# Nanobody mutations at the surface of HypA

The nanobody covers a surface formed largely by loops, where exposed phenylalanines lie among arginines and other charged side chains. The target is HypA, a nickel metallochaperone for hydrogenase maturation, from Hyphomicrobiales.

Target sequence: MHEASIAMSILRIAVTAMEDQHDAEVDLIRISIGKLKAIEPELLVHSFSALSKGTVCEKARLDYREIPVTVRCRSCEAISEIQRFRFHCAECRGTDLEILTGRELRVEKILAMPVQTRGLSKHVCGSC

Starting nanobody: EVQLVESGGGLVQAGGSLRLSCVASGIIVGLDAIAWYRQPPGNERDWVATIAGSELEYADSVKGRFTVSRDNAKNTLYLQMNSLEPEDTATYYCWDAENEIWGQGTLVTVSS

Computed backbone of the complex, before any changes:
């Protein structure tokens, strides 16, 4: 499943980033995903939740940010955002399009928090 | 080599129906954002419809008459075309937006 594969990749990155962090857990993972990946956010979140059980990411929230599809029309050279996957130039309605953005997949930020305050509290900033 | 293949075109009378197929073969697996286009004889290519994940979008000229569907087991997208009109005569193409790959097209002729 496309979303499950992406969720596994995100989890692996976050777990690896936390290898040296004792008594901390991941609170937030910020990700940027291009609209052309056609991700169903609910399915991504559910896949991540299932895969993250028993890991430092078990309670982590995903902060999903969508990167729009932007194109350059090769007919009129206008740069525009594709709205609702309607793939024609906003200016001339041409269909010879160069994709400029919308194919991305990135983990932008990982935020960690201490797990327990019973004399074993260690706070470490997540990966930058 | 061509990695998207359209089929199902042919001659049909006005008011008739056709179902086009777009089969992903070879290396391409991502049918997540696929568009249908058409090019009428002697005219510019037009956008017809897009399927992207669970989203379906249609050009106003085909809305209510055309339906896009997906069969993931066969790596196939379908364009069901009903209530066909002579103005629907065109070569129909599928396009993988993420990889920017075109099919070779299938001709639909609607006679009056």
């Amino acid at each position: 499943m496309h979303e499950a594969s992406i969720a596994m990749s995100i989890l692996r990155i976050a777990v690896t980033a936390m290898e040296d962090q004792h008594d901390a857990e991941v609170d937030l993972i910020r990700i940027s995903i291009g609209k052309l990946k056609a991700i169903e956010p609910e399915l991504l979140v559910h896949s991540f939740s299932a895969l993250s059980k028993g890991t430092v990411c078990e309670k982590a929230r995903l902060d999903y940010r969508e990167i729009p599809v932007t194109v350059r029309c090769r007919s009129c050279e206008a740069i525009s955002e594709i709205q609702r996957f309607r793939f024609h130039c906003a200016e001339c309605r041409g269909t010879d399009l160069e994709i400029l953005t919308g194919r991305e997949l990135r983990v932008e930020k990982i935020l960690a928090m201490p797990v327990q305050t019973r004399g074993l509290s260690k706070h470490v900033c997540g990966s930058c | 080599e061509v990695q998207l293949v359209e089929s199902g075109g042919g001659l049909v009378q006005a008011g008739g129906s056709l179902r086009l197929s777009c089969v992903a073969s070879g290396i391409i697996v991502g049918l997540d954002a696929i568009a249908w286009y058409r090019q009428p004889p002697g005219n510019e290519r037009d956008w017809v419809a897009t399927i992207a994940g669970s989203e379906l979008e249609y050009a106003d000229s085909v809305k209510g008459r055309f339906t896009v569907s997906r069969d993931n087991a066969k790596n196939t997208l379908y364009l069901q075309m009903n209530s066909l009109e002579p103005e629907d005569t065109a070569t129909y193409y599928c396009w993988d937006a993420e990889n920017e790959i075109w099919g070779q097209g299938t001709l639909v002729t609607v006679s009056s």

All structures and changes in binding here come from computation, not experiment. Numbering is sequential along each chain. Mutations are always in the nanobody, and each mutant is built on and compared with the baseline, the best design so far.

## 1. D32S/E98L

D32 in CDR1 rests against target H2, while E98 in CDR3 forms a salt bridge with target K37 and contacts R103. The mutant is predicted to bind better and becomes the baseline. L98 trades the salt bridge for packing against target L36, and binder L31 takes over at H2. Added nonpolar contact may help, though neither mutation is tested alone.

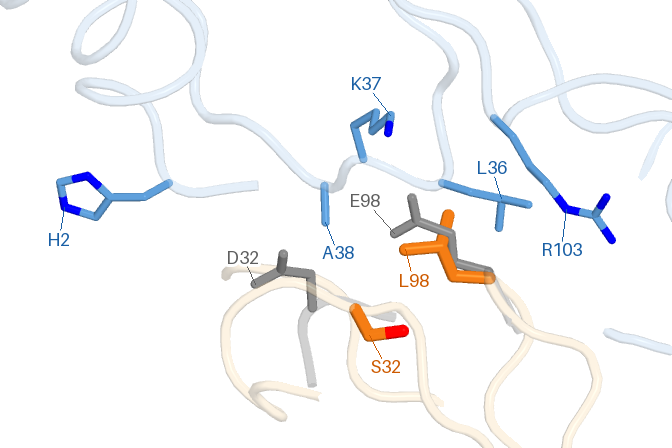
E98L and D32S near target H2, L36, K37 and R103, with old side chains gray, new ones orange and target residues blue. Here and below, any dashes link polar atoms that lie close in one sampled model; the text counts only contacts that most of the models share.

## 2. T50D/S54M/E55D

In CDR2, T50 touches target F85 and F87 and hydrogen-bonds to the F85 backbone. S54 hydrogen-bonds to target E40, and E55 lies against target F85. Predicted binding is far worse. No reliable pose emerges, but burying a charge beside two phenylalanines is a plausible cost.

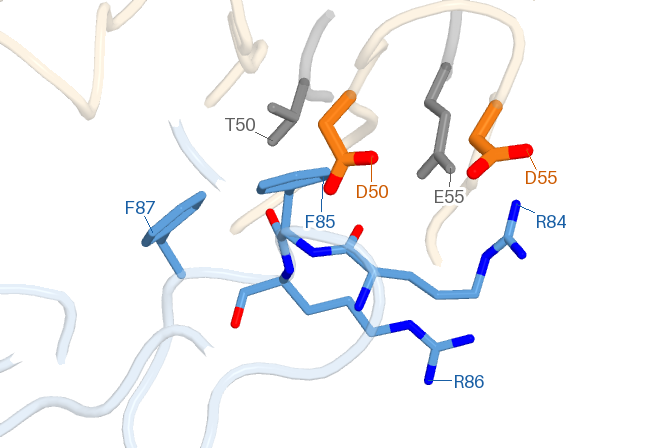
T50D and E55D with target R84, F85, R86 and F87.

## 3. L98W

L98 contacts target L36 and R103, with a backbone hydrogen bond to the latter. This mutant is expected to be a stronger binder, and W98 is carried forward. Tryptophan keeps those contacts and adds target K37. Its broad ring probably suits the long hydrocarbon stems of lysine and arginine.

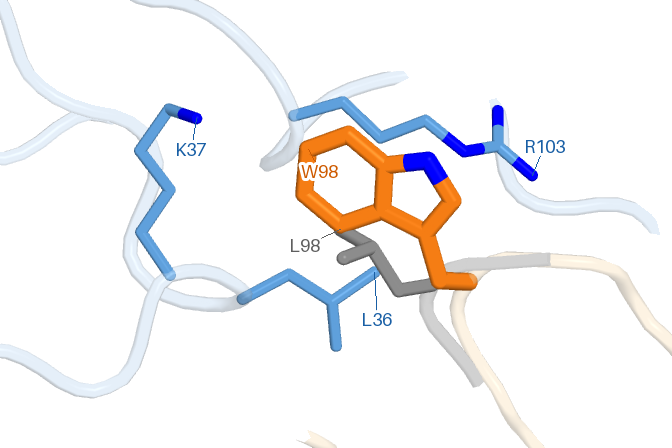
L98W beside target L36, K37 and R103.

## 4. G53D/E55W/Y58W

G53 grazes target A38, E55 touches target F85, and the Y58 backbone hydrogen-bonds to target R86. The combination is predicted to bind worse. W55 adds contact with A38 and W58 keeps the backbone bond, but D53 approaches target E3, suggesting charge repulsion. Binder framework residues R45 and W47 also lose contacts.

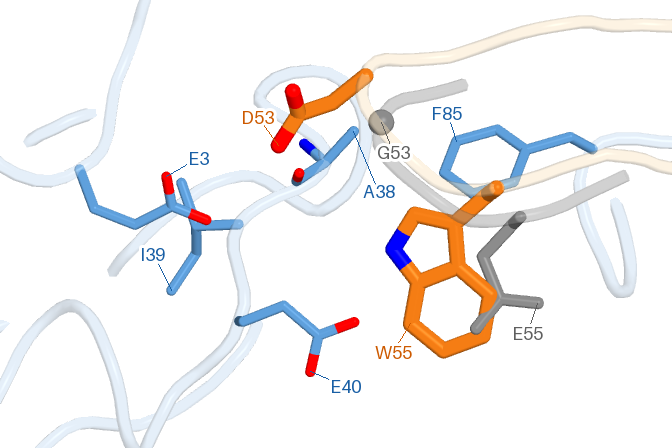
E55W and G53D near target E3, A38 and F85.

## 5. S54D/A59V/A97G

S54 bonds to target E40, A59 brushes target R86, and A97 in CDR3 sits against target F87. A much weaker binder is expected. D54 now faces the like charge of E40, and G97 leaves F87; either could hurt. CDR1 gains backbone bonds, but binder Y37 and R45 lose their hydrogen bonds to the target.

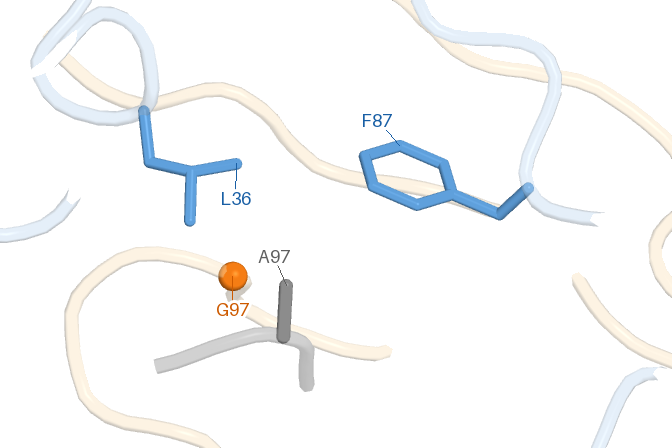
A97G with target L36 and F87.

## 6. E55Y/W98L

E55 touches target F85, and W98 spans target L36, K37 and R103. The pair is predicted to bind worse. Y55 adds target R84, but L98 gives up K37. Since this reverses mutant 3, losing tryptophan is the likely cause.

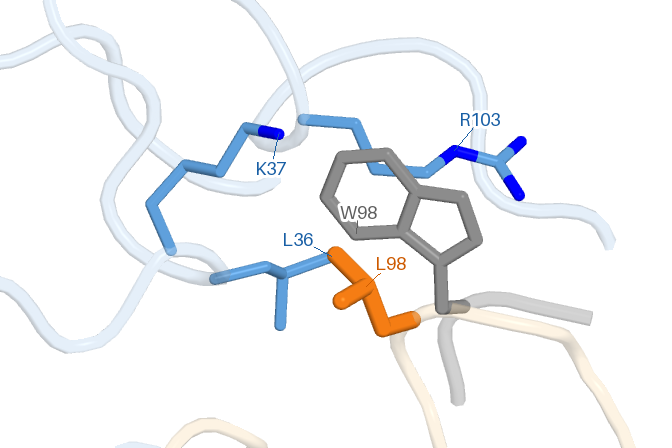
W98L beside target L36, K37 and R103.

## 7. A33M/E57W/W95I

A33 in CDR1 just reaches target L36, E57 in CDR2 contacts target R84 and pairs with R86, and W95 in CDR3 meets target F87. The prediction is for far worse binding. With no dependable pose, the cause is uncertain, though the mutations remove both a charge partner and an aromatic contact.

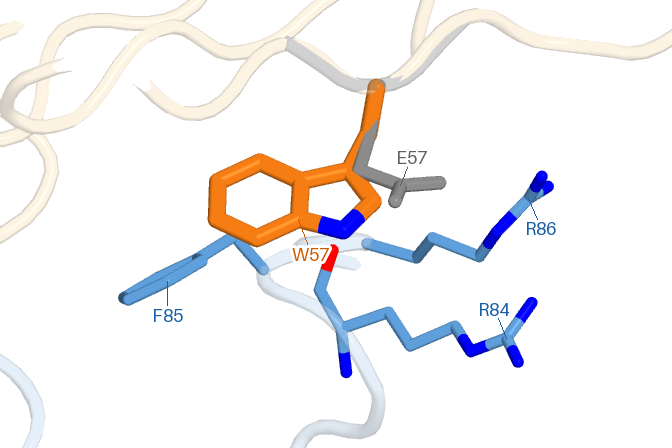
E57W laid onto the baseline pose, with target R84, F85 and R86.

## 8. S54I/E57D/Y58F

S54 bonds to target E40, while E57 and the Y58 backbone engage target R86. Predicted binding is about the same, so the baseline stays. I54 rests against E40, D57 forms salt bridges with target R84 and R86, and F58 keeps the backbone bond. The two lost hydroxyls appear dispensable in this combination.

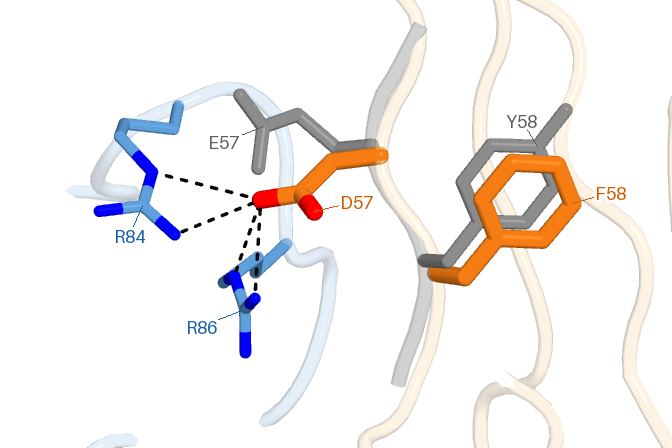
E57D and Y58F with target R84 and R86.

## 9. W98K/E100S

W98 covers target L36, K37 and R103. Nearby, E100 forms salt bridges with target R74 and R103 and bonds to the backbone of target I99. The mutant is expected to be a weaker binder. K98 retains only its backbone bond and S100 makes glancing contacts, so lost packing and lost charge pairing may both contribute.

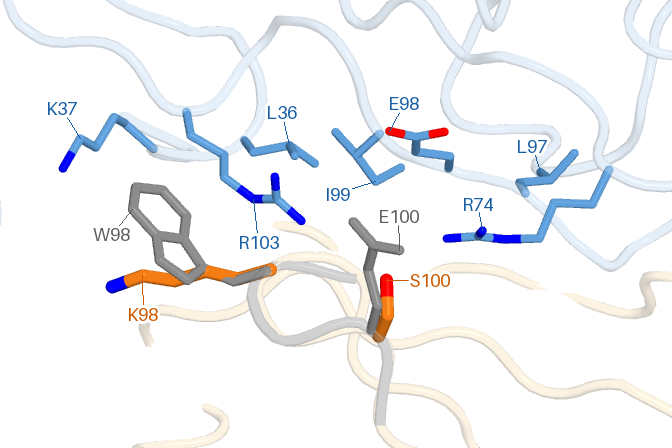
E100S and W98K among target L36, K37, R74, I99 and R103.

## 10. S54L/E55D/E100N

S54 meets target E40, E55 meets target F85, and E100 bridges target R74 and R103. Binding is predicted to be worse. L54 and D55 keep their neighbours, but neutral N100 loses both salt bridges and the bond to target I99, the likeliest explanation.

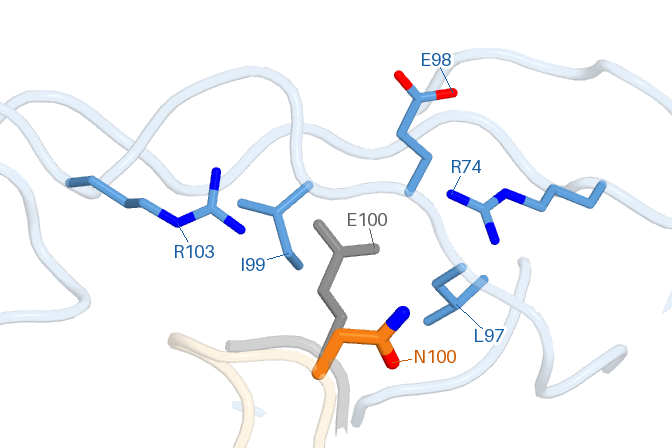
E100N near target R74, L97, I99 and R103.

## 11. A59L/A97S/E100D

A59 skims target R86, A97 touches target F87, and E100 pairs with target R74 and R103. A weaker binder is expected. L59 makes no lasting contact, S97 shifts to target L36 and R103, and D100 pairs only with R103. Binder A33 gains contacts, apparently too little to offset the missing salt bridge and the bonds lost by binder Y37 and R45.

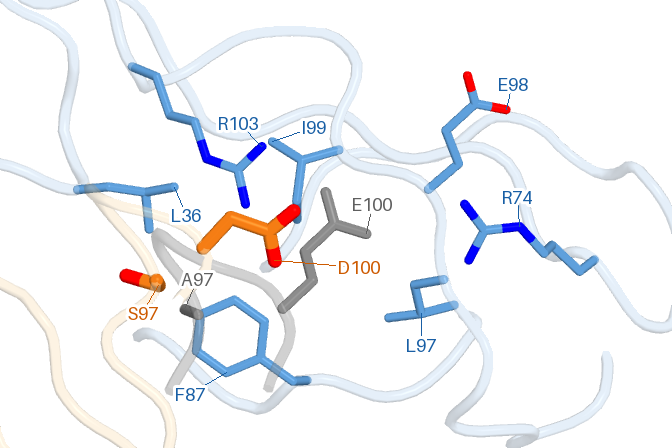
E100D and A97S with target L36, R74, F87 and R103.

## 12. Y58F/E100D

Y58 bonds through its backbone to target R86, and E100 reaches target R74, I99 and R103. This mutant is predicted to bind worse. F58 preserves its bond, whereas D100 holds only R74. Aspartate, one carbon shorter, seems unable to span both arginines.

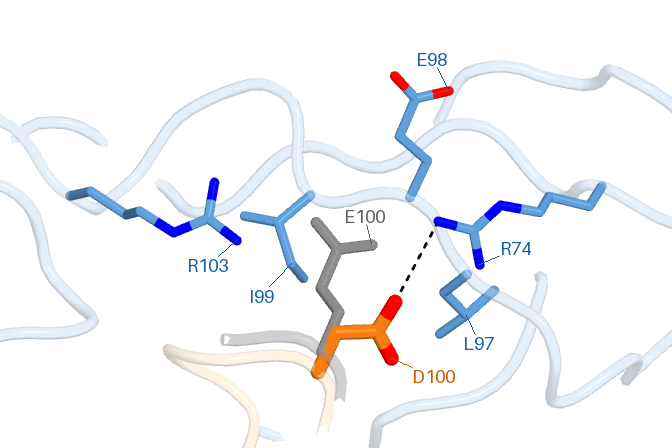
E100D near target R74, I99 and R103.

## 13. S54D/E55D/A97L

S54, E55 and A97 contact target E40, F85 and F87, respectively. The result is expected to be a far weaker binder. It cannot be placed reliably on the target, so repulsion from E40 and crowding by L97 of the binder remain guesses.

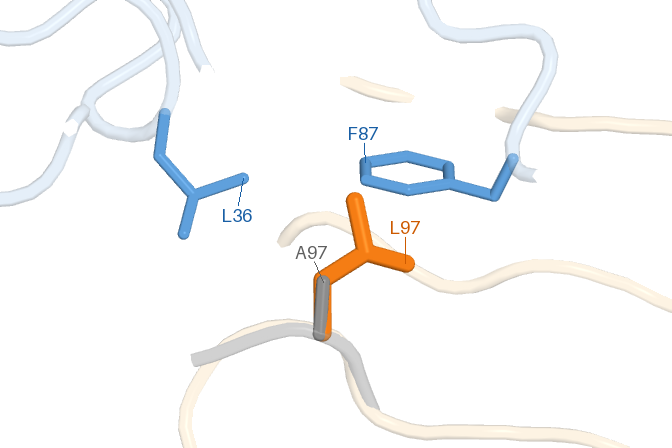
A97L laid onto the baseline pose, with target L36 and F87.

## 14. A33L/T50V

A33 lightly touches target L36, while T50 contacts target F85 and F87 and bonds to the F85 backbone. Much worse binding is predicted. L33 reaches both rings, but V50 loses F87 and the hydrogen bond. Valine resembles threonine without the hydroxyl, so that group may matter, although leucine's bulk could also be responsible.

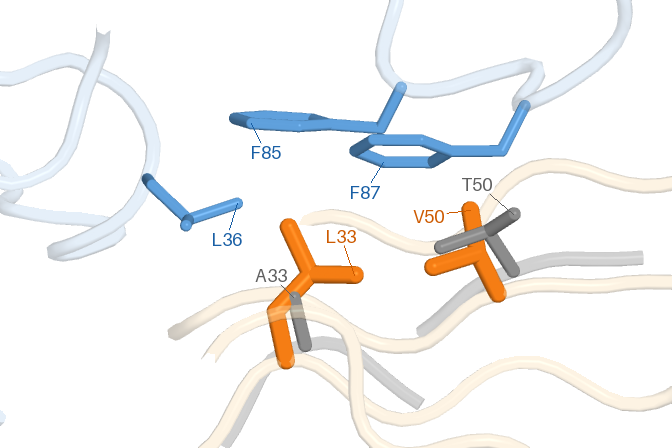
T50V and A33L with target L36, F85 and F87.

## 15. L31F/E57D/Y58L

L31 lies against target H2, E57 contacts target R84 and R86, and Y58 bonds to R86. Predicted binding is essentially unchanged, and the baseline is kept. F31 still meets H2, D57 pairs with both arginines, and L58 retains the backbone bond, which presumably needs no particular side chain.

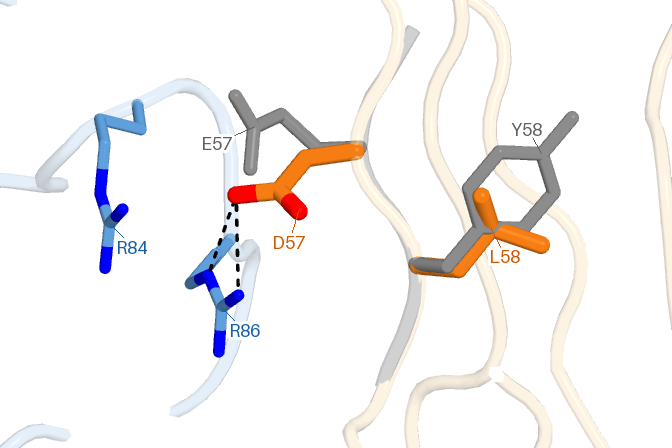
E57D and Y58L beside target R84 and R86.

## 16. T50D/G53I

T50 sits against target F85 and F87, and G53 grazes target A38. The mutant is predicted to bind far worse. The nanobody adopts a different pose, with D50 pairing with target R106 and I53 lying among target I13, V107, K109 and I110. As in mutant 2, aspartate may be incompatible with the original aromatic site.

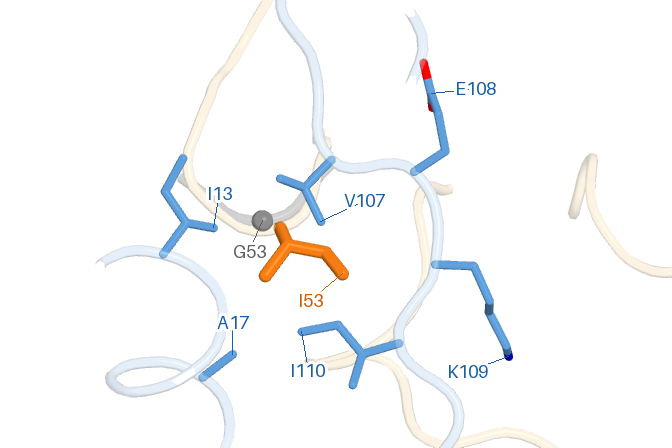
G53I with the old binder laid onto the new pose, near target I13, V107, K109 and I110.

## 17. L31E/A33P/E55Y

L31 touches target H2, A33 brushes target L36, and E55 rests on target F85. This mutant is expected to be a stronger binder and becomes the baseline. E31 keeps H2, P33 fits against target L36, F85 and F87, and Y55 adds target R84. Compact proline may fill space without disturbing binder T50, though no mutation is isolated here.

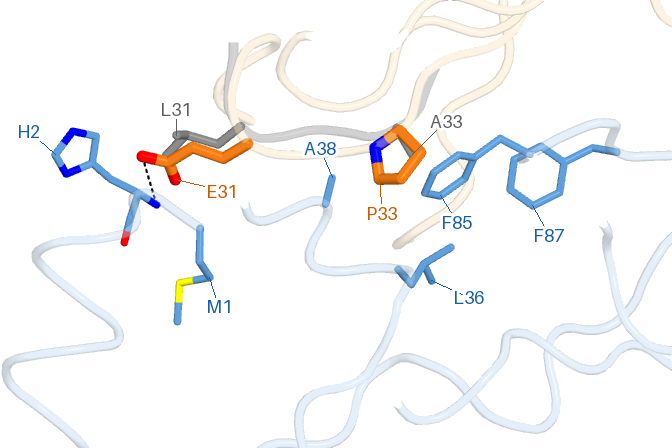
A33P and L31E with target H2, L36, F85 and F87.

## The resulting design

Mutant 17 is the best overall. It carries L31E/D32S/A33P/E55Y/E98W and is predicted to bind far better than the start, with a confidently modelled interface.

Final sequence: EVQLVESGGGLVQAGGSLRLSCVASGIIVGESPIAWYRQPPGNERDWVATIAGSYLEYADSVKGRFTVSRDNAKNTLYLQMNSLEPEDTATYYCWDAWNEIWGQGTLVTVSS

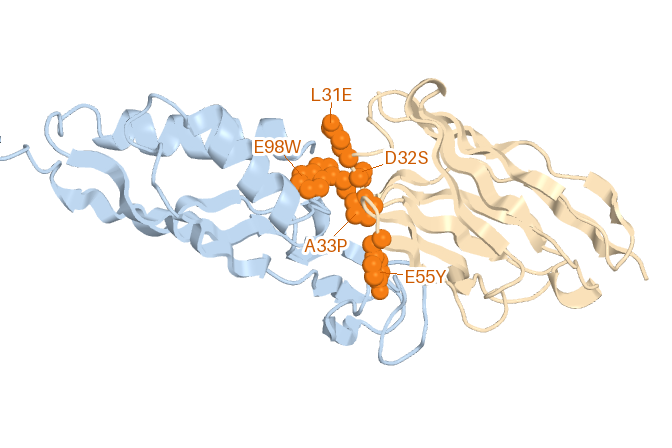
The final complex, with the target pale blue, the binder pale orange and side chains that differ from the start as orange spheres.

## What HypA wants from a binder

The predictions favor close packing around target F85 and F87, supplied by binder P33, W47, T50, A52, Y55, W95 and A97. Binder T50 and Y37 also hydrogen-bond to that loop's backbone. Against target L36, K37 and R103, tryptophan is the preferred residue of those tried at binder position 98.

They also favor acids facing the target's arginines. Binder position 57 appears to accept glutamate or aspartate opposite R84 and R86, whereas position 100 seems to need glutamate's reach to join R74 and R103. Binder positions 31 and 58 look tolerant.

The changes to avoid, inferred from combined mutations, are aspartate at binder positions 53 or 54 near the target's acids, aspartate or valine at 50, long side chains at 33, and replacements for the small, nonpolar A97.